# Fitting a helical minibinder to a cupin surface

How do you cover a broad, greasy patch of protein with a few helices, when each side chain has to suit both the shape and the polarity of the surface beneath it? That was the problem posed by a cupin type-1 domain-containing protein from Malvoideae, whose site was built largely from hydrophobic strands bordered by loops and short helices.

The target: MSSHEEGSKGGGLWPFGSESKSESAFNLFRKRQPSHCNRYGQLFEVEEDEFKGLKDFDLRVSYVNITKGCMSAPFYNSRAIKIAIVVKGEGYFEMVSPPVSPKSSQEDSAGRKSGSRYQKISSRLRSDTVFVVPAGHPFVTVASRNNNLEILCFEVNIENNVRYLLAGEGNYVQQFEKEAKELAFKSKEEEVDRIFGNQDEEFFFPGPRQQRGRYYE

The starting 69-residue minibinder: MNEFSDEVLAFFMRILREYGPGVVERMIAAADPLFPEEIQEQVRRVLRELQRRAEAIDDPDEFFREYLN

Backbone model:
Amino acid sequence: MSSHEEGSKGGGLWPFGSESKSESAFNLFRKRQPSHCNRYGQLFEVEEDEFKGLKDFDLRVSYVNITKGCMSAPFYNSRAIKIAIVVKGEGYFEMVSPPVSPKSSQEDSAGRKSGSRYQKISSRLRSDTVFVVPAGHPFVTVASRNNNLEILCFEVNIENNVRYLLAGEGNYVQQFEKEAKELAFKSKEEEVDRIFGNQDEEFFFPGPRQQRGRYYE
Amino acid sequence: MNEFSDEVLAFFMRILREYGPGVVERMIAAADPLFPEEIQEQVRRVLRELQRRAEAIDDPDEFFREYLN
Repeated sequence: MSSHEEGSKGGGLWPFGSESKSESAFNLFRKRQPSHCNRYGQLFEVEEDEFKGLKDFDLRVSYVNITKGCMSAPFYNSRAIKIAIVVKGEGYFEMVSPPVSPKSSQEDSAGRKSGSRYQKISSRLRSDTVFVVPAGHPFVTVASRNNNLEILCFEVNIENNVRYLLAGEGNYVQQFEKEAKELAFKSKEEEVDRIFGNQDEEFFFPGPRQQRGRYYE
Repeated sequence: MNEFSDEVLAFFMRILREYGPGVVERMIAAADPLFPEEIQEQVRRVLRELQRRAEAIDDPDEFFREYLN
């Protein structure tokens, strides 16, 4: 029999991560520095070479904790395939992909001849939901306003993978030269840089307002 | 318990084909030391069910071919 006695007269007033409330999955990760961390979320990552006997799979394991009402940056992986399991909380994800099973179901009544036709895939997220993000598929995840969204991810084919961020610090749009940016957006470089530089957070952002009508999109 | 879309199943089948059927147990082995027992059980349950569903597809070559990139 063990008895725990806790004199709760602590001096610290920094309840970082709400550790008393969070028996969360990433408690084992707290011995490690996060790859990205701000007010809006945390990302912890461990690569395969830290796992004995798993070097042949080119695998990364990660844990994402998105603060309630917040979102992850939109990005795509250049090589890695992500399998994500929602551990706790609720939210949604959106992903943009080419058609995988091209039914001609998208013929609209206007008869317009569109160029490329992206397929948007979205789903509500809750505990035990699984989603997959193939390489080259931009996606976002958004936590509900009620709970943090906690996701465990496996990424395979991680060697030489690069994240291409659309927004936030390090986004790829701002890496282009002046003429390319001005032609692509039909705007002066200063305006392009203002728009894409306005969000200067890294990897996690304040989220959109969530309304019932938004989920019908 | 889990609803897996055709897209999820198709991409998971790609992983099974590329890395072999043992990949699920290796993913579980990689995750287990990082998480408390409750999460370990959740991950094992979800990944094993996903594998079972993917392996139960009647015509896997035709199903996979529809999702070739």

All structures and outcomes here were computed, with each effect judged by comparing predicted interfaces, so none was measured. Every mutant was made from the best design so far, the incumbent, and compared with it. Substitutions always refer to the binder.

## 1. Y19->I and L47->Y

The first mutant, Y19->I with L47->Y, came out behind in the prediction. Y19 had rested on target F57 and V156 and hydrogen-bonded to the N157 backbone, while L47 had covered target I85 and F154. The mutant could not be placed reliably, and either the lost hydroxyl or the added bulk might have been responsible.

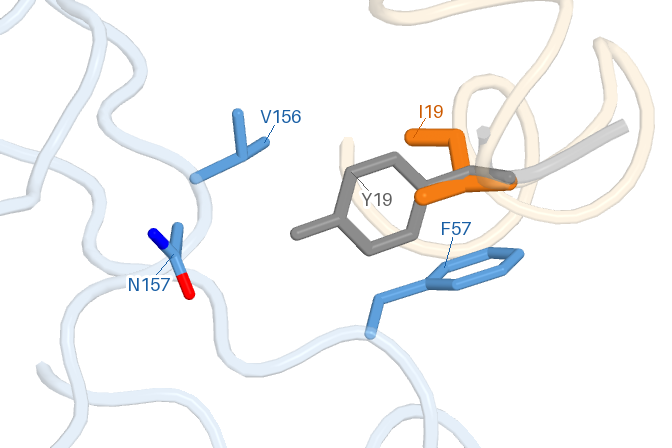
Y19->I overlaid on the incumbent's pose near target F57, V156 and N157, with the old side chain gray, the new one orange and target residues blue. The close-ups each come from a single predicted structure, whose polar contacts are dashed; the text goes by what most predictions agree on, which may be fewer bonds.

## 2. L34->Y and V43->R

Pairing L34->Y with V43->R also came out behind. L34 had nestled among target F29, V46, F51 and V61, and V43 against target L152 and F154. Both substitutions brought larger, more polar groups to oily surroundings, which may explain why no dependable pose emerged.

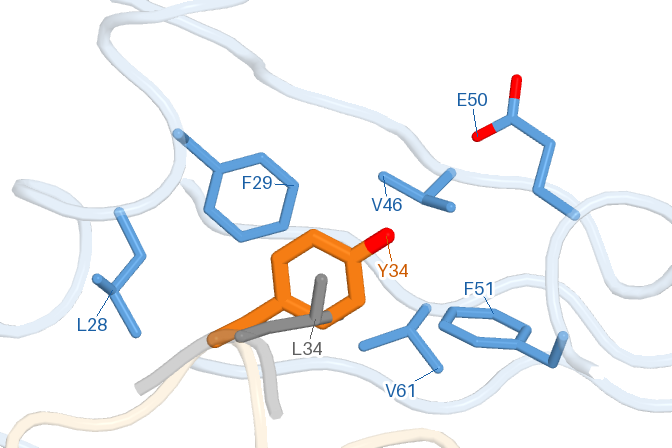
L34->Y overlaid on the incumbent's pose near target F29, V46, F51 and V61.

## 3. M27->L and E37->P

M27->L with E37->P came out ahead in the prediction and became the incumbent. Methionine had touched target F154, whereas leucine also reached F57 and L59, and binder F35 picked up target V61. Position 37 made no lasting contact either way. A better-fitting leucine is a plausible explanation, although proline may have contributed.

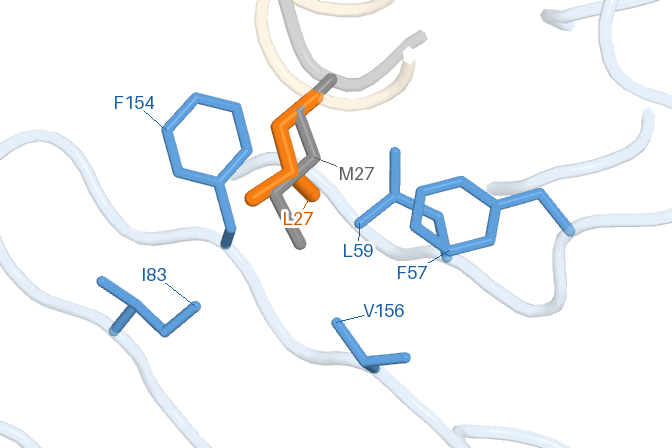
M27->L beside target F57, L59 and F154.

## 4. V43->N

On its own, V43->N fell behind. In the incumbent, valine lay against target I85 and F154. The mutant's placement was uncertain, but an amide there would presumably have given up water without finding hydrogen-bond partners.

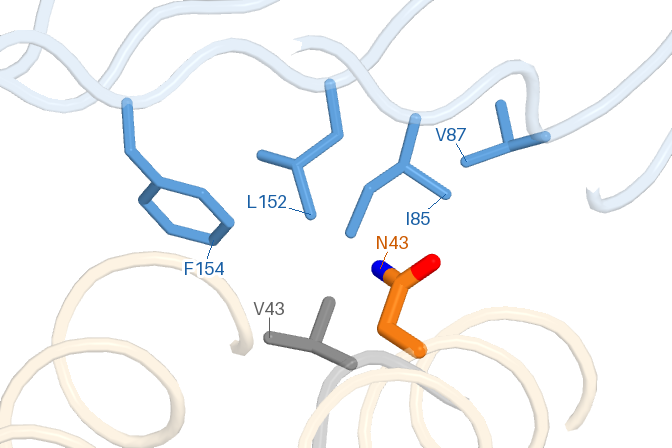
V43->N beside target I85, L152 and F154.

## 5. V8->M and I15->W

The mutant carrying V8->M and I15->W came out behind. On the first helix, V8 had met target V130, and I15 had met target I81 and I83. Both replacements stayed hydrophobic but were larger, so crowding was a possibility, though there was no trustworthy model to check.

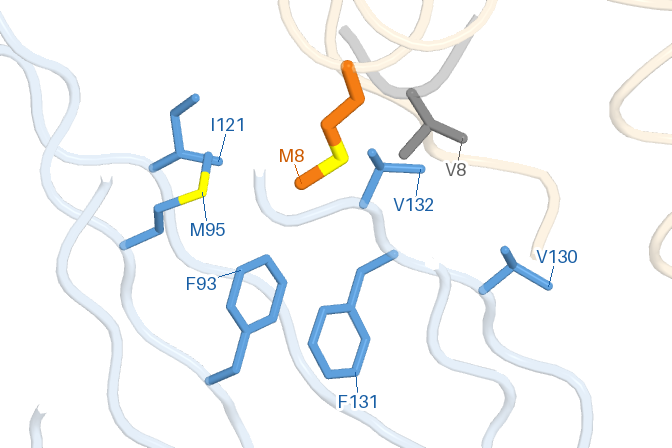
V8->M near target I121, V130 and V132.

## 6. F4->Y and F35->W

The prediction put F4->Y with F35->W behind as well. F4 had leaned on target V130, and F35 had sat among target F29, V61, Y63 and L152. That enclosure may have had little tolerance for an altered ring, but the pose was unresolved and the two effects were inseparable.

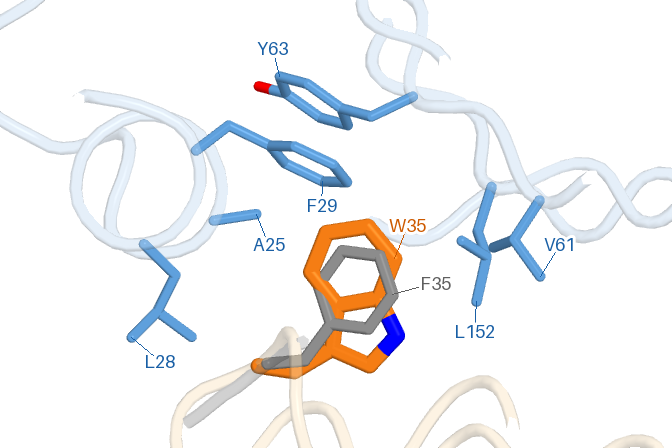
F35->W among target F29, V61, Y63 and L152.

## 7. L27->V and P37->K

L27->V with P37->K came out far behind, without a convincing docked structure. Leucine had spanned target F57, L59 and F154, while proline had no stable partner. Valine was perhaps too short for that span, and it is also less comfortable in a helix. An effect of lysine could not be excluded.

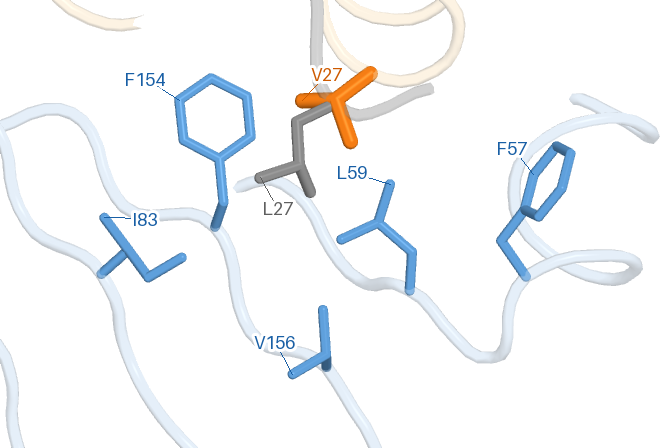
L27->V beside target F57, L59 and F154.

## 8. Q42->V

The single substitution Q42->V landed far behind in the prediction. Glutamine had lain against target V87 and hydrogen-bonded to the V86 backbone, S127 and D128. Valine's side chain cannot make such bonds, and the mutant found no reliable pose. This edge of the site apparently called for a long, polar residue.

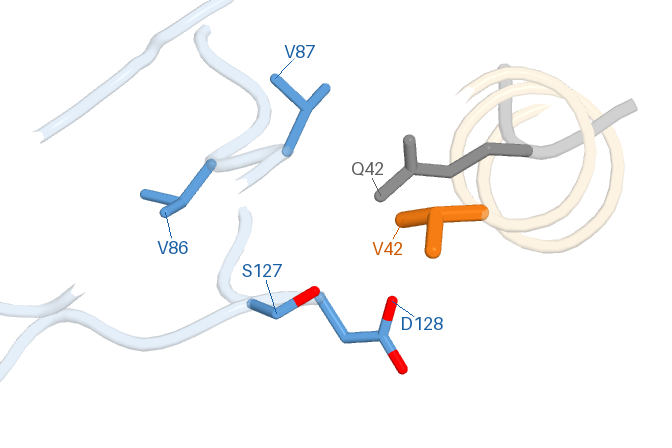
Q42->V near target V86, V87, S127 and D128.

## 9. V43->F

V43->F came out far behind too, with its placement in doubt. Phenylalanine was chemically suited to valine's partners, target I85 and F154, but was probably too big. Together with the asparagine result, this suggested that both size and polarity mattered here.

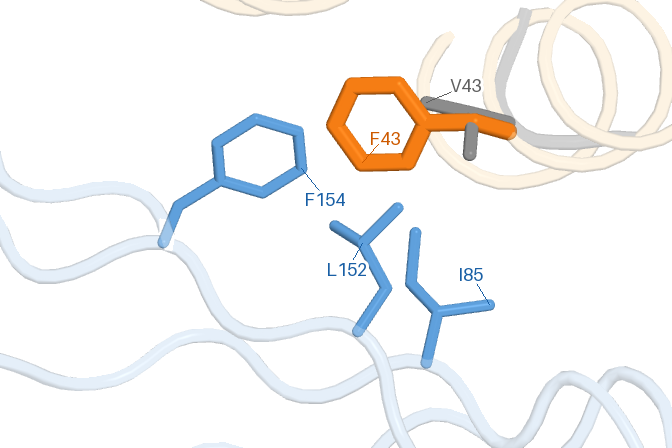
V43->F overlaid on the incumbent's pose near target I85, L152 and F154.

## 10. P33->A

P33->A came out far ahead in the prediction and took over as incumbent. Proline had only grazed target L28, whereas alanine settled against target F51. Further away, binder F11 gained target M95 and I121. Removing proline restores a backbone NH, which may have let the second helix relax and the whole binder seat better.

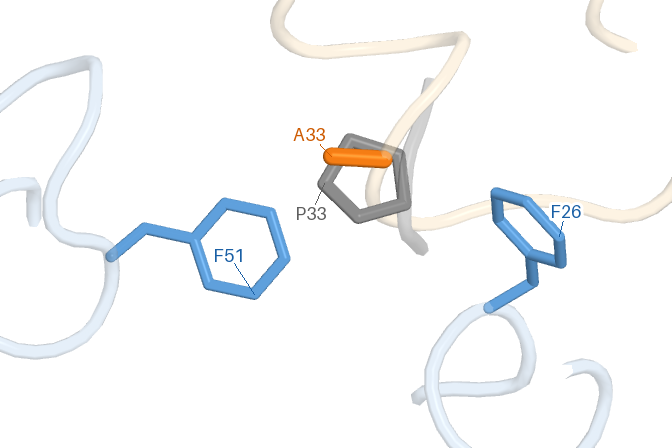
P33->A near target F26 and F51.

## 11. Y19->S and E38->G

Combining Y19->S with E38->G left the mutant far behind. Tyrosine had covered target V156, serine held no lasting contact, and binder F11 lost target I121. Position 38 had no regular partner before or after. Losing the ring probably cost packing, while glycine may have loosened the third helix.

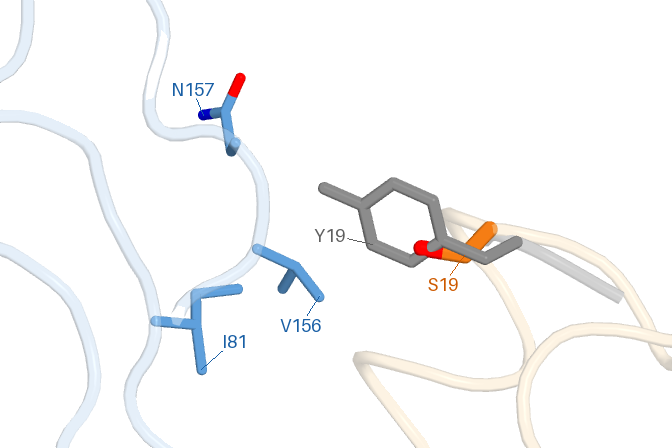
Y19->S near target I81, V156 and N157.

## 12. N2->H and F35->Y

N2->H with F35->Y finished far behind and could not be docked convincingly. N2 had merely brushed target D128, while F35 had been surrounded by target F29, V61, Y63 and L152. As with tryptophan, a larger ring bearing a polar group seemed the likelier culprit, though neither replacement was tested alone.

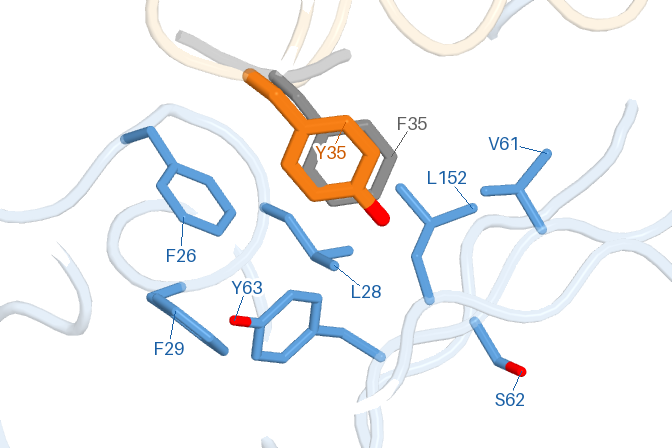
F35->Y among target F29, V61, Y63 and L152.

## 13. V43->D

With V43->D, the prediction came out far behind the incumbent, and the pose was again uncertain. Aspartate would have put a charge where valine met target I85 and F154, likely at a steep cost in lost hydration. Every replacement tried here was consistent with a need for something small and nonpolar.

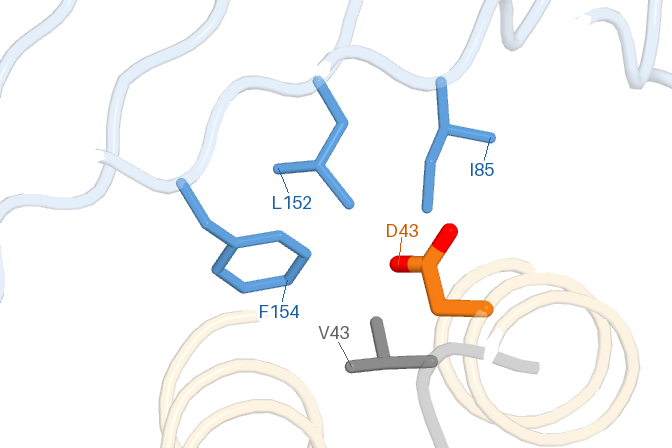
V43->D beside target I85, L152 and F154.

## 14. F12->L and Q40->S

F12->L with Q40->S came out far behind, yielding no credible pose. F12 had only skimmed target I83, and Q40 had no persistent partner, so the contacts did not explain the result. The binder's own fold may have suffered.

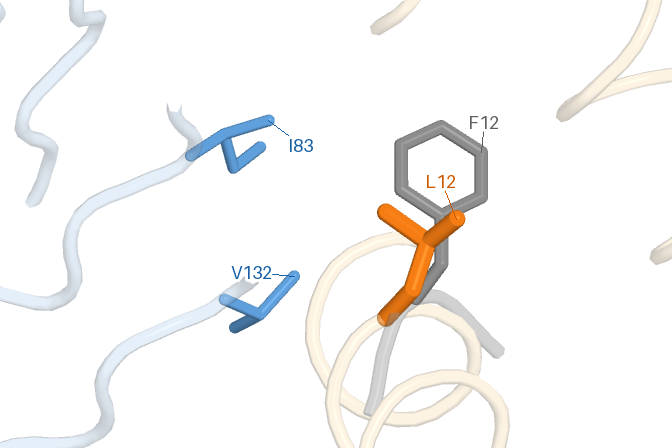
F12->L near target I83 and V132.

## 15. A30->M and P37->M

The mutant with A30->M and P37->M came out behind. Alanine had lightly touched target L54, L59, V61 and F154, whereas methionine pressed against E48, F51 and V61. Position 37 stayed uninvolved, and binder F11 lost target I121. The longer side chain may have nudged the binder out of position, offsetting its local gains.

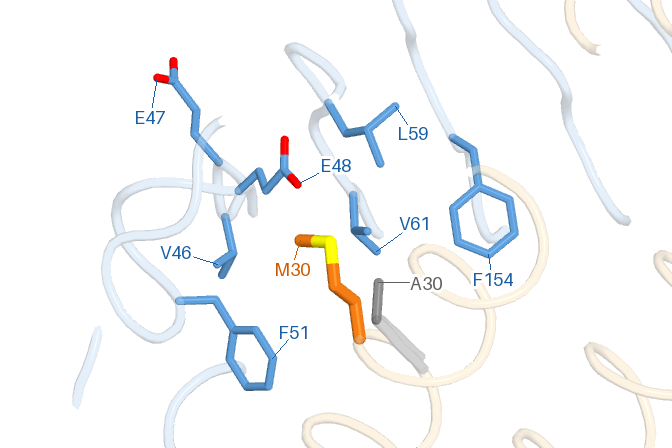
A30->M near target E48, F51, V61 and F154.

## 16. F11->Y and F63->Y

F11->Y with F63->Y came out ahead in the prediction and became the new incumbent. Y11 kept target V132 and P134 but gave up M95 and I121, and binder position 63 made no sustained contact in either form. The contacts therefore did not account for the gain, and neither hydroxyl could be given the credit.

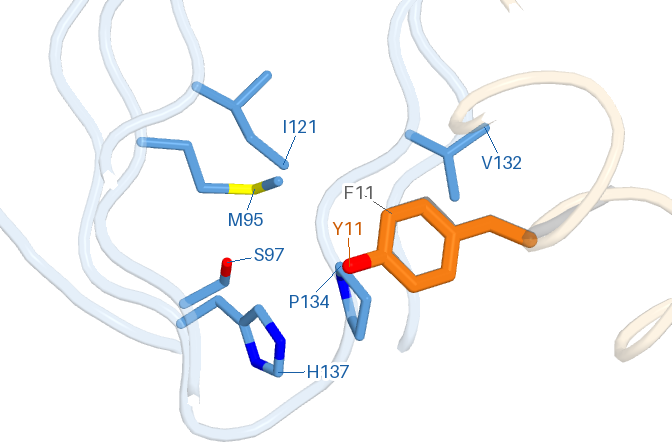
F11->Y near target M95, I121, V132 and P134.

## 17. V23->F and Q42->R

V23->F with Q42->R came out about level, so the incumbent stayed. F23 retained target F57 and added I83 and V156. R42 kept target V87 and the hydrogen bond to S127, and formed a salt bridge with D128, but lost glutamine's bonds to the V86 and V87 backbone. Gains and losses may have cancelled, or both substitutions may have been neutral.

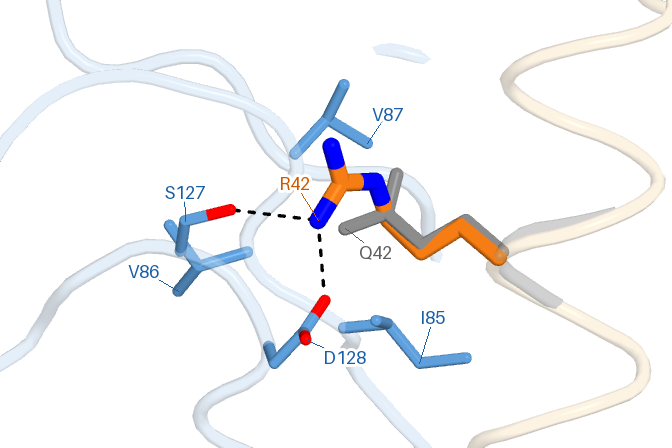
Q42->R near target V86, V87, S127 and D128.

## 18. M13->F and I15->L

M13->F with I15->L came out behind in the prediction. Position 13 did not engage the target in either form. Isoleucine had reached target I81 and I83, while leucine kept only I83. Together with the tryptophan mutant, this hinted that isoleucine's shape mattered, although both comparisons included another substitution.

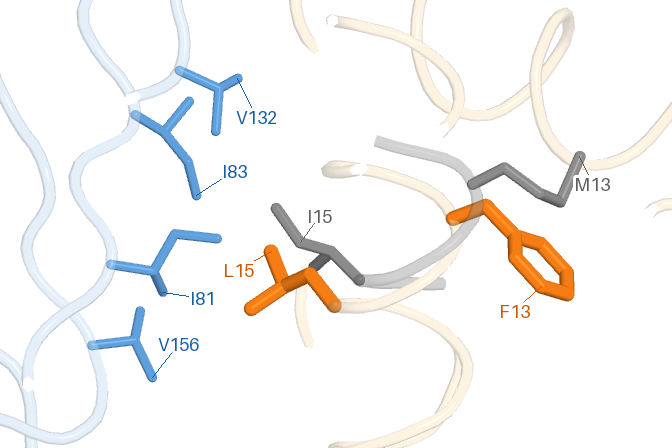
I15->L and M13->F, with target I81, I83, V132 and V156.

## What this target wants

The best design was mutant 16, carrying M27->L, E37->P, P33->A, F11->Y and F63->Y. It came out far ahead of the start, with a confidently predicted interface.

Its sequence: MNEFSDEVLAYFMRILREYGPGVVERLIAAADALFPPEIQEQVRRVLRELQRRAEAIDDPDEYFREYLN

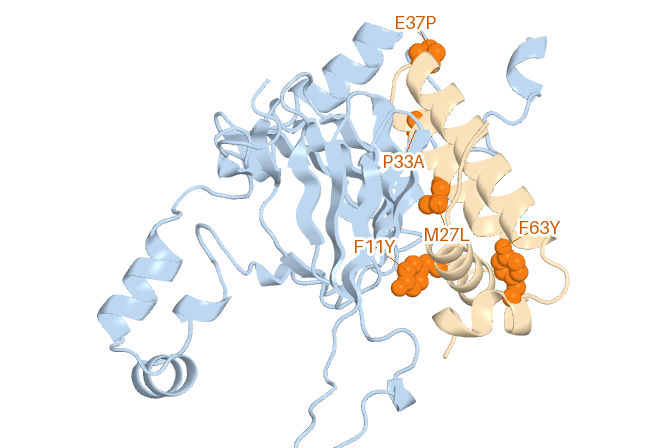
The whole final complex, with the target pale blue, the binder pale orange and side chains that differ from the start as orange spheres.

The predictions favored a closely fitted hydrophobic face. At its center, binder L27, A31, V43 and L47 gathered around target F154, with position 43 needing a small, nonpolar side chain. Binder L34 and F35 covered the patch around target F29 and V61, and alanine was preferred to proline at position 33, beside target F51. Along the first helix, the favored design had an aromatic ring at 11 against target V132 and P134, isoleucine at 15 against I81 and I83, and tyrosine at 19 against V156.

At the polar edge, the models favored a long hydrogen-bond donor at position 42, with binder R45 nearby forming a salt bridge to target D128. They argued against polarity, charge or bulk at 43 and against valine at 42. More tentatively, since those substitutions came in pairs, they discouraged enlarging residues 30, 34 and 35 or shortening 19 and 27.